Researcher: A lone tryptophan sits on a helix of our target, a BAG domain-containing protein from Capitella teleta. The starting design is a helical minibinder of 75 residues.

Target: MDSFNDSGYFPGNEDLCVDLEGRLVELEEKASKVKHALQLVKGMITTIEREVEQDEGRSSSKEKWIASVERLAKVYFKRNQLQTARDQVLEEIQEVYTELDNITE

Starting binder: MEEELEELYDEAIKILKNASGKEAAKFRIEIARLAAELKLAEKNGASKEEIEKLQEEFEKILQEAIKKFLDEDKQ

How do they fit together?

Modeller: The starting binder has no reliable placement on the target. All structures here are computed rather than measured, so every effect on binding is a prediction.

Researcher: What does A to M at position 25 of the binder do?

Modeller: It gives a poorer predicted binder. Methionine adds a long, flexible hydrophobic side chain to helix 2, but neither version docks clearly enough for contacts to explain the loss.

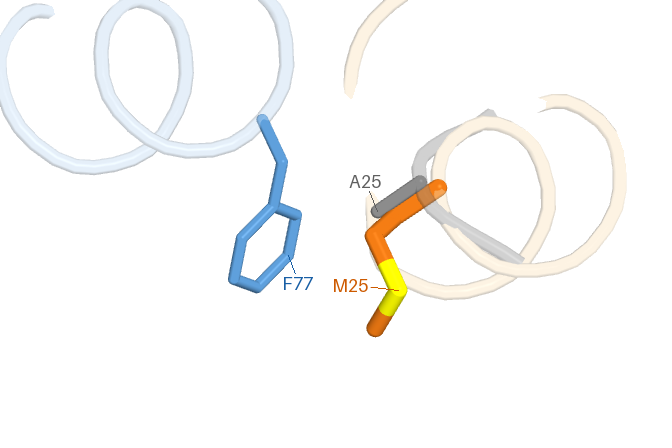
A to M at position 25 is shown with target F77, with the old side chain gray, the new one orange and the target blue. Throughout, dashed lines are the polar contacts of just the one model drawn; a bond that most other predictions lack is treated as absent in the text.

Researcher: And S to A at position 20, with A to S at position 36?

Modeller: The calculation disfavors that pair. A binder loop loses a hydroxyl and helix 2 gains one, with no dependable interface to show which matters.

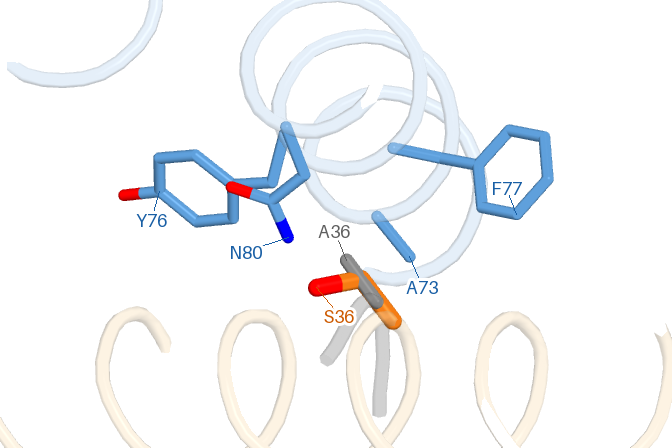
A to S at position 36 appears with target A73, Y76, F77 and N80.

Researcher: What about A to E at position 36 and K to E at position 39?

Modeller: The modelled interaction gets weaker. Both substitutions make helix 2 more negative, though what those charges face is uncertain.

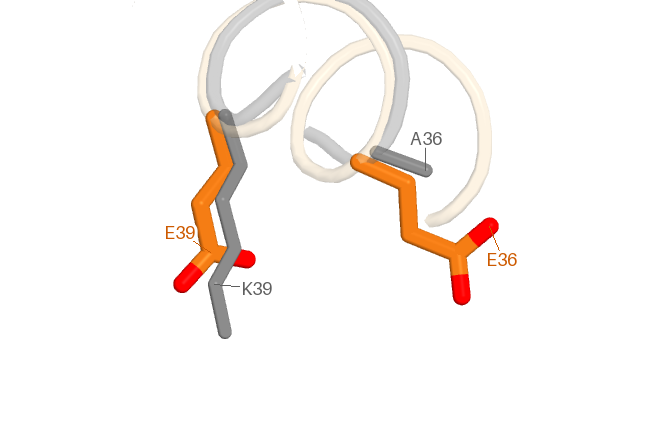
A to E at position 36 and K to E at position 39 have no target residue near enough to draw.

Researcher: Suppose we take A to I at position 32 and A to M at position 36?

Modeller: That is computed to be unfavorable. Larger hydrophobic groups can bury more surface where there is room, but this extra bulk on helix 2 leaves the binding mode unresolved.

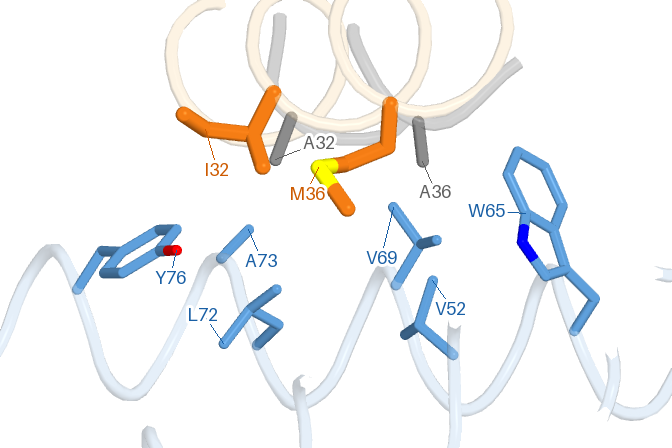
A to I at position 32 and A to M at position 36 appear with target V52, W65, V69, L72, A73 and Y76.

Researcher: How about K to R at position 17, A to Q at position 25, K to N at position 39 and L to A at position 40?

Modeller: Together they are predicted to destabilize the complex. Helix 1 keeps its charge, while helix 2 gains amides and loses a positive charge and a leucine. There are no trustworthy contacts to single out a cause.

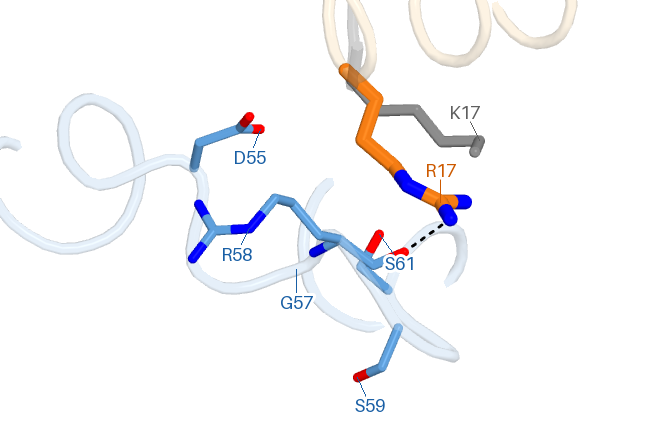
K to R at position 17 is drawn with target D55, G57, R58, S59 and S61.

Researcher: And D to E at position 10 with R to M at position 33?

Modeller: This variant is a poorer predicted binder. An acidic side chain lengthens on helix 1 and a basic one turns hydrophobic on helix 2, but their target partners remain unknown.

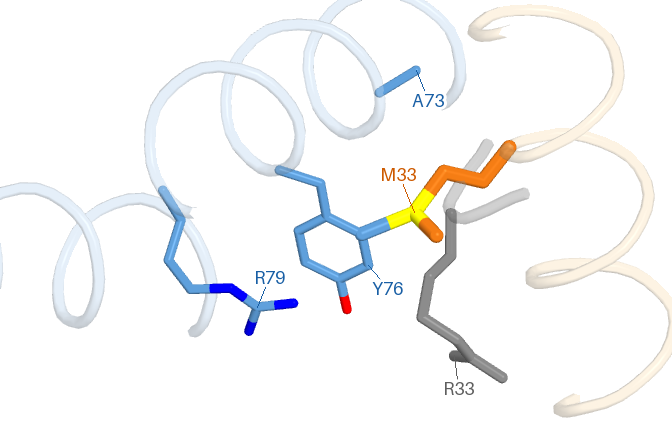
R to M at position 33 appears with target A73, Y76 and R79.

Researcher: What follows from A to D at position 19 and E to Q at position 37?

Modeller: A weaker modelled interaction. In effect, a negative charge moves from helix 2 to the preceding loop, and the binder still finds no definite seat.

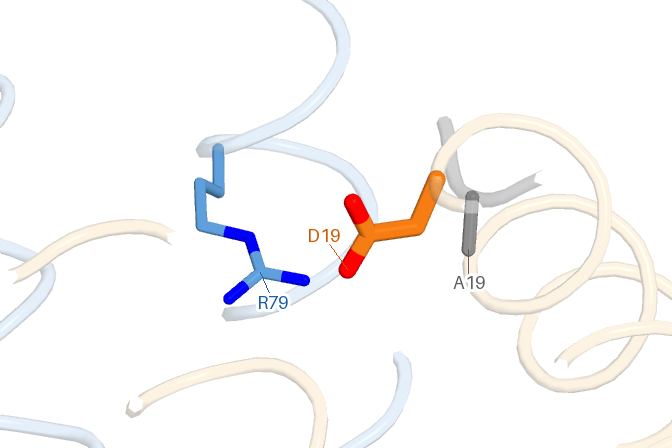
A to D at position 19 is shown with target R79.

Researcher: Consider K to R at position 17, A to L at position 19, A to G at position 32 and L to A at position 40.

Modeller: The set is disfavored by the calculation. Glycine may loosen helix 2, but that is an inference from general chemistry, with the docking uncertain and other substitutions present.

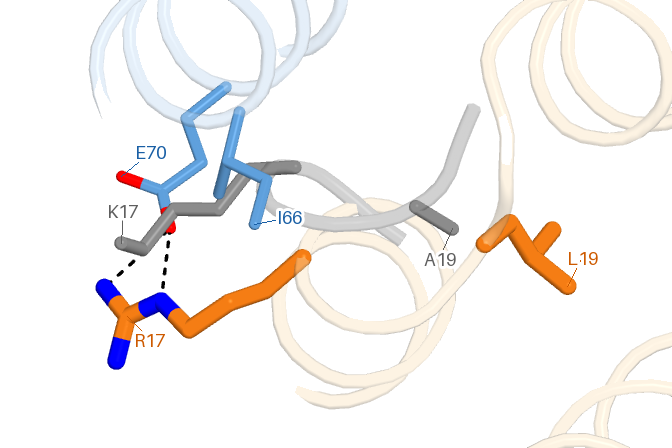
K to R at position 17 and A to L at position 19 appear with target I66 and E70.

Researcher: What about A to R at position 32 alone?

Modeller: It is computed to be unfavorable. This isolates a preference for alanine over a long, charged side chain there, although no reliable contacts say why. The starting design remains the running best.

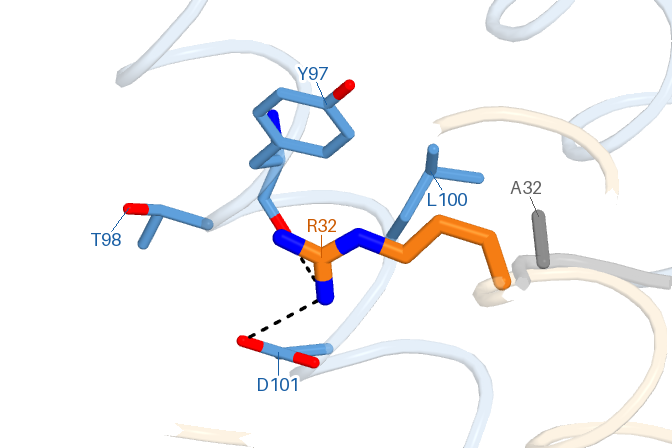
A to R at position 32 is drawn with target Y97, T98, L100 and D101.

Researcher: And I to M at position 29 with L to H at position 40?

Modeller: That is a better predicted binder, and it becomes the running best. Helix 2 now takes a defined place on the target. Binder M29 lies against target E49, V52, E53 and L72. Binder H40 meets target F77, N80 and Q81, hydrogen bonding to the N80 backbone and to T84.

Unbranched methionine may bend into a space that isoleucine fits poorly, while histidine offers a ring for packing and polar atoms that leucine lacks. The substitutions arrive together, so neither takes sole credit.

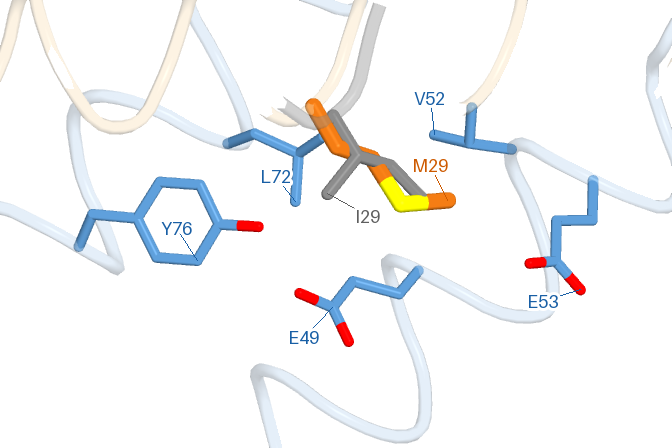
I to M at position 29 appears with target E49, V52, E53, L72 and Y76.

Researcher: From there, what about R to L at position 28, A to R at position 32, E to N at position 37 and N to S at position 44?

Modeller: The modelled interaction gets much weaker, and the defined placement is lost. In the running best, binder R28 rests on target V52, W65 and V69 and hydrogen bonds to S68. Binder A32 nestles among target V69, L72, A73 and Y76, whereas binder E37 only grazes target N80 and binder N44 has no lasting partner. Arginine plausibly crowds the alanine's hydrophobic niche, consistent with its earlier result alone, though the other substitutions may contribute.

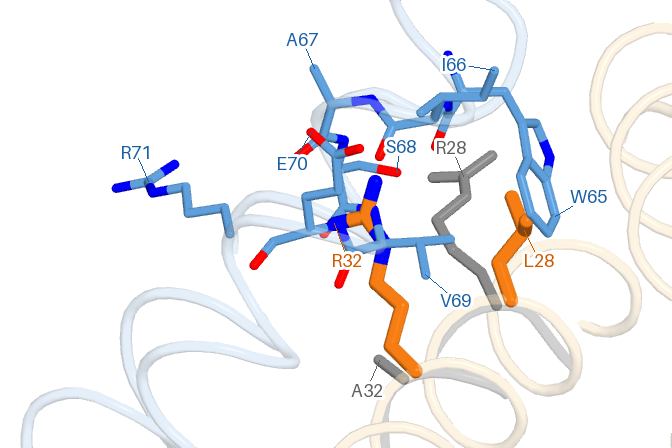
R to L at position 28 and A to R at position 32 are shown with target W65 through R71.

Researcher: Take N to H at position 18, A to K at position 25, A to D at position 36 and N to G at position 44.

Modeller: They are predicted to destabilize the complex greatly, leaving no clear docking. Beforehand, binder N18 just brushes target S60, binder A25 touches target E53, and binder A36 sits against target A73, Y76 and F77. Burying aspartate beside those rings could be costly because its charge loses contact with water, but this variant does not isolate that effect.

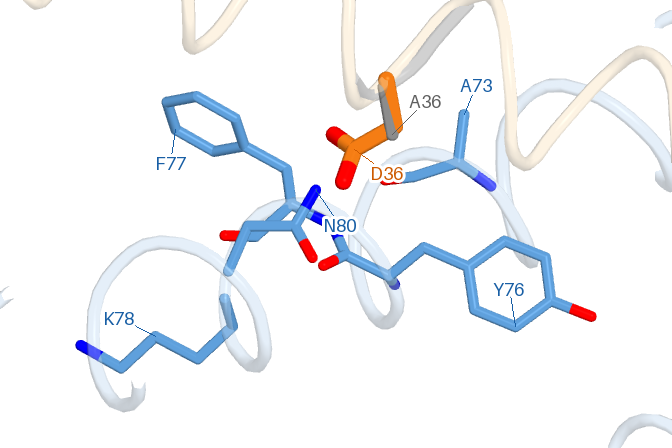
A to D at position 36 appears with target A73, Y76, F77, K78 and N80.

Researcher: What does E to V at position 23 do?

Modeller: Predicted binding is essentially unchanged, so the substitution is not kept. Neither side chain at this helix 2 position holds a target contact. Binder A25 picks up packing against target V52, without evident benefit.

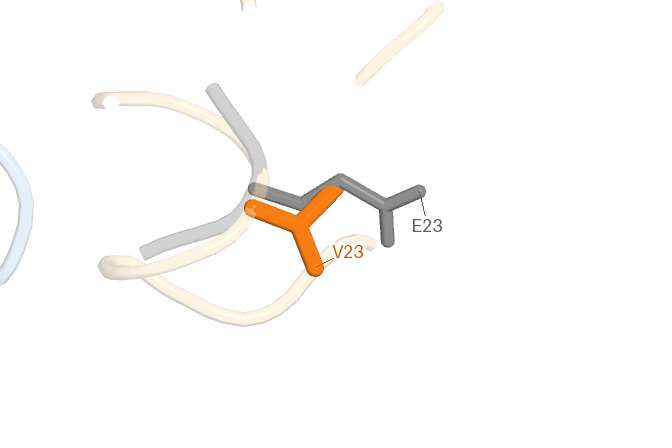
E to V at position 23 has no target residue close enough to draw.

Researcher: And N to K at position 18 with H to L at position 40?

Modeller: The calculation strongly disfavors them, and the binder's placement becomes uncertain again. Leucine cannot make the histidine's hydrogen bonds to target N80 and T84. Since binder N18 hardly engages the target, losing H40 is the likelier cause, although the new lysine could also matter.

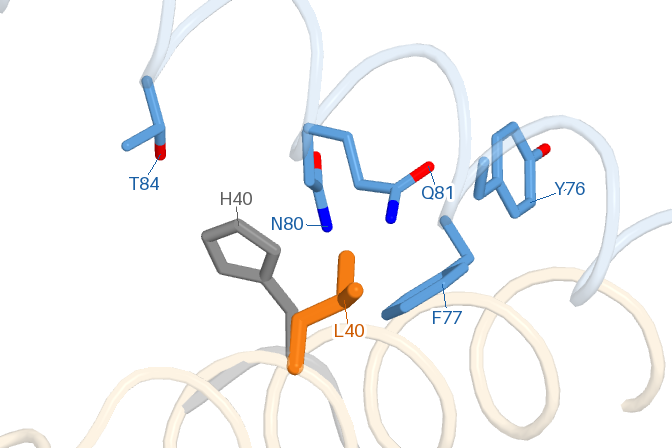
H to L at position 40 is drawn with target Y76, F77, N80, Q81 and T84.

Researcher: What about M to S at position 1?

Modeller: It gives a far better predicted binder and is carried forward. Neither residue at the binder's tip keeps contact with the target. Elsewhere, binder K17 gains packing against target W65, and binder A25 against target V52. The latter also appeared without benefit when position 23 changed. The effect may be indirect, and the contacts do not explain its size.

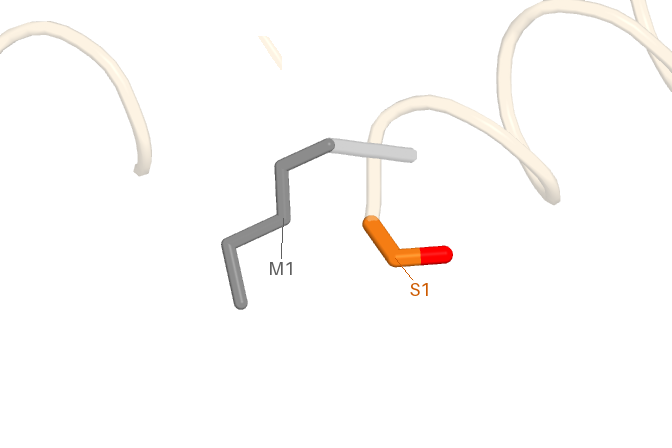
M to S at position 1 is shown with no target residue in drawing range.

Researcher: How about R to A at position 28, K to S at position 43, K to R at position 53 and E to K at position 56?

Modeller: The combination is favored by the calculation and becomes the running best. Binder A28 retains packing with target W65 and V69, giving up the arginine's contact with V52 and hydrogen bond to S68. Binder K43 skimmed target F77 and Q81, and serine skims only F77. Binder positions 53 and 56, on helix 3, have no persistent target contact before or after.

Helix 1 also changes partners. Binder Y9 trades target W65 for E70, binder I13 leaves target K62 and W65, binder K17 gains target I66, and binder L16 gains a backbone hydrogen bond to target K62. A smaller residue at position 28 may let the helices settle differently, but its share cannot be separated.

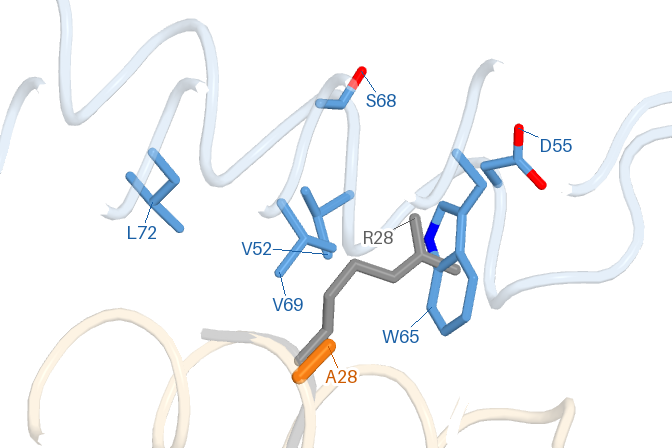
R to A at position 28 appears with target V52, D55, W65, S68, V69 and L72.

Researcher: And G to H at position 21 with A to G at position 32?

Modeller: That pair is computed to be highly unfavorable, with no dependable binding mode left. Binder G21 had formed a hydrogen bond between its loop backbone and that of target E56, while binder A32 packed against target L72, A73 and Y76. Histidine may resist a loop shape that glycine allows, and glycine in the helix removes a packing methyl group and adds flexibility. Either could account for the loss.

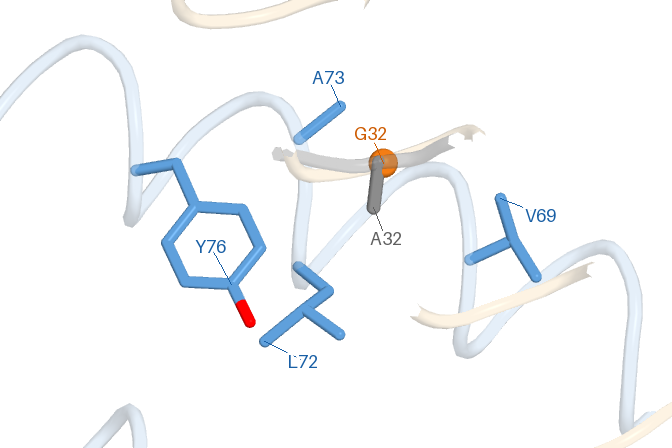
A to G at position 32 is shown with target V69, L72, A73 and Y76.

Researcher: What about E to V at position 23 with R to K at position 33?

Modeller: The modelled interaction gets weaker, so neither is kept. Binder position 23 stays out of contact, lysine at 33 touches target Y76 as arginine did, and binder A25 loses target V52. The valine alone was neutral in an earlier background, which points toward the lysine. Arginine's flat guanidinium group may suit the tyrosine ring better.

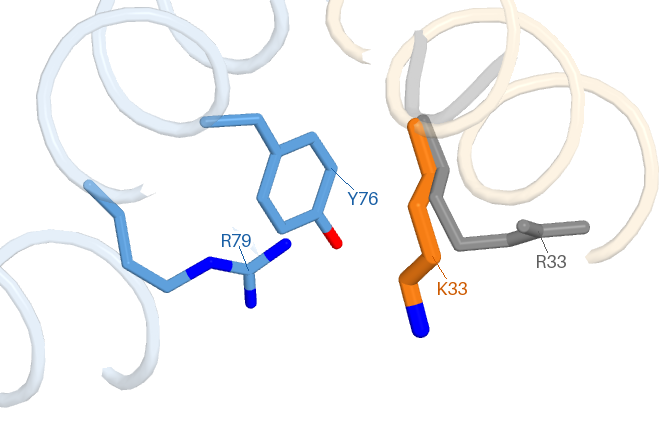
R to K at position 33 appears with target Y76 and R79.

Researcher: Which design is best overall?

Modeller: The one carrying S1, A28, M29, H40, S43, R53 and K56. It is a far better predicted binder than the start, with a confidently modelled interface.

Its sequence is: SEEELEELYDEAIKILKNASGKEAAKFAMEIARLAAELKHAESNGASKEEIERLQKEFEKILQEAIKKFLDEDKQ

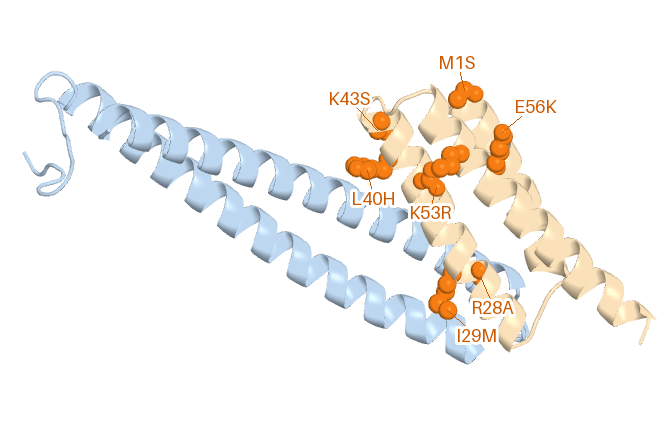
The whole final complex shows the target in pale blue, the binder in pale orange and side chains that differ from the start as orange spheres.

Researcher: So what does this target want from a binder?

Modeller: The predictions favor a closely fitting helix 2. That means a flexible hydrophobic methionine at binder position 29 against target V52 and L72, together with a polar ring, histidine, at position 40 beside target F77. Binder H40 and N44 both hydrogen bond to target T84.

Small side chains line the same binder face: A25 meets target V52, A28 meets target W65 and V69, and A32 and A36 flank target Y76. Arginine appears preferable at binder position 33, also against that tyrosine, while binder K39 lies against target F77.

Helix 1 adds packing from Y9, I13, L16 and K17 across target W65, I66 and E70. Backbone hydrogen bonds link binder L16 and A19 to target K62, and binder G21 to target E56. Serine is favored over methionine at binder position 1, for unclear reasons.

The predictions argue against arginine at binder position 32. More tentatively, because the substitutions came in groups, they discourage isoleucine or glycine there, larger or charged residues at 25 and 36, and replacing G21 or H40.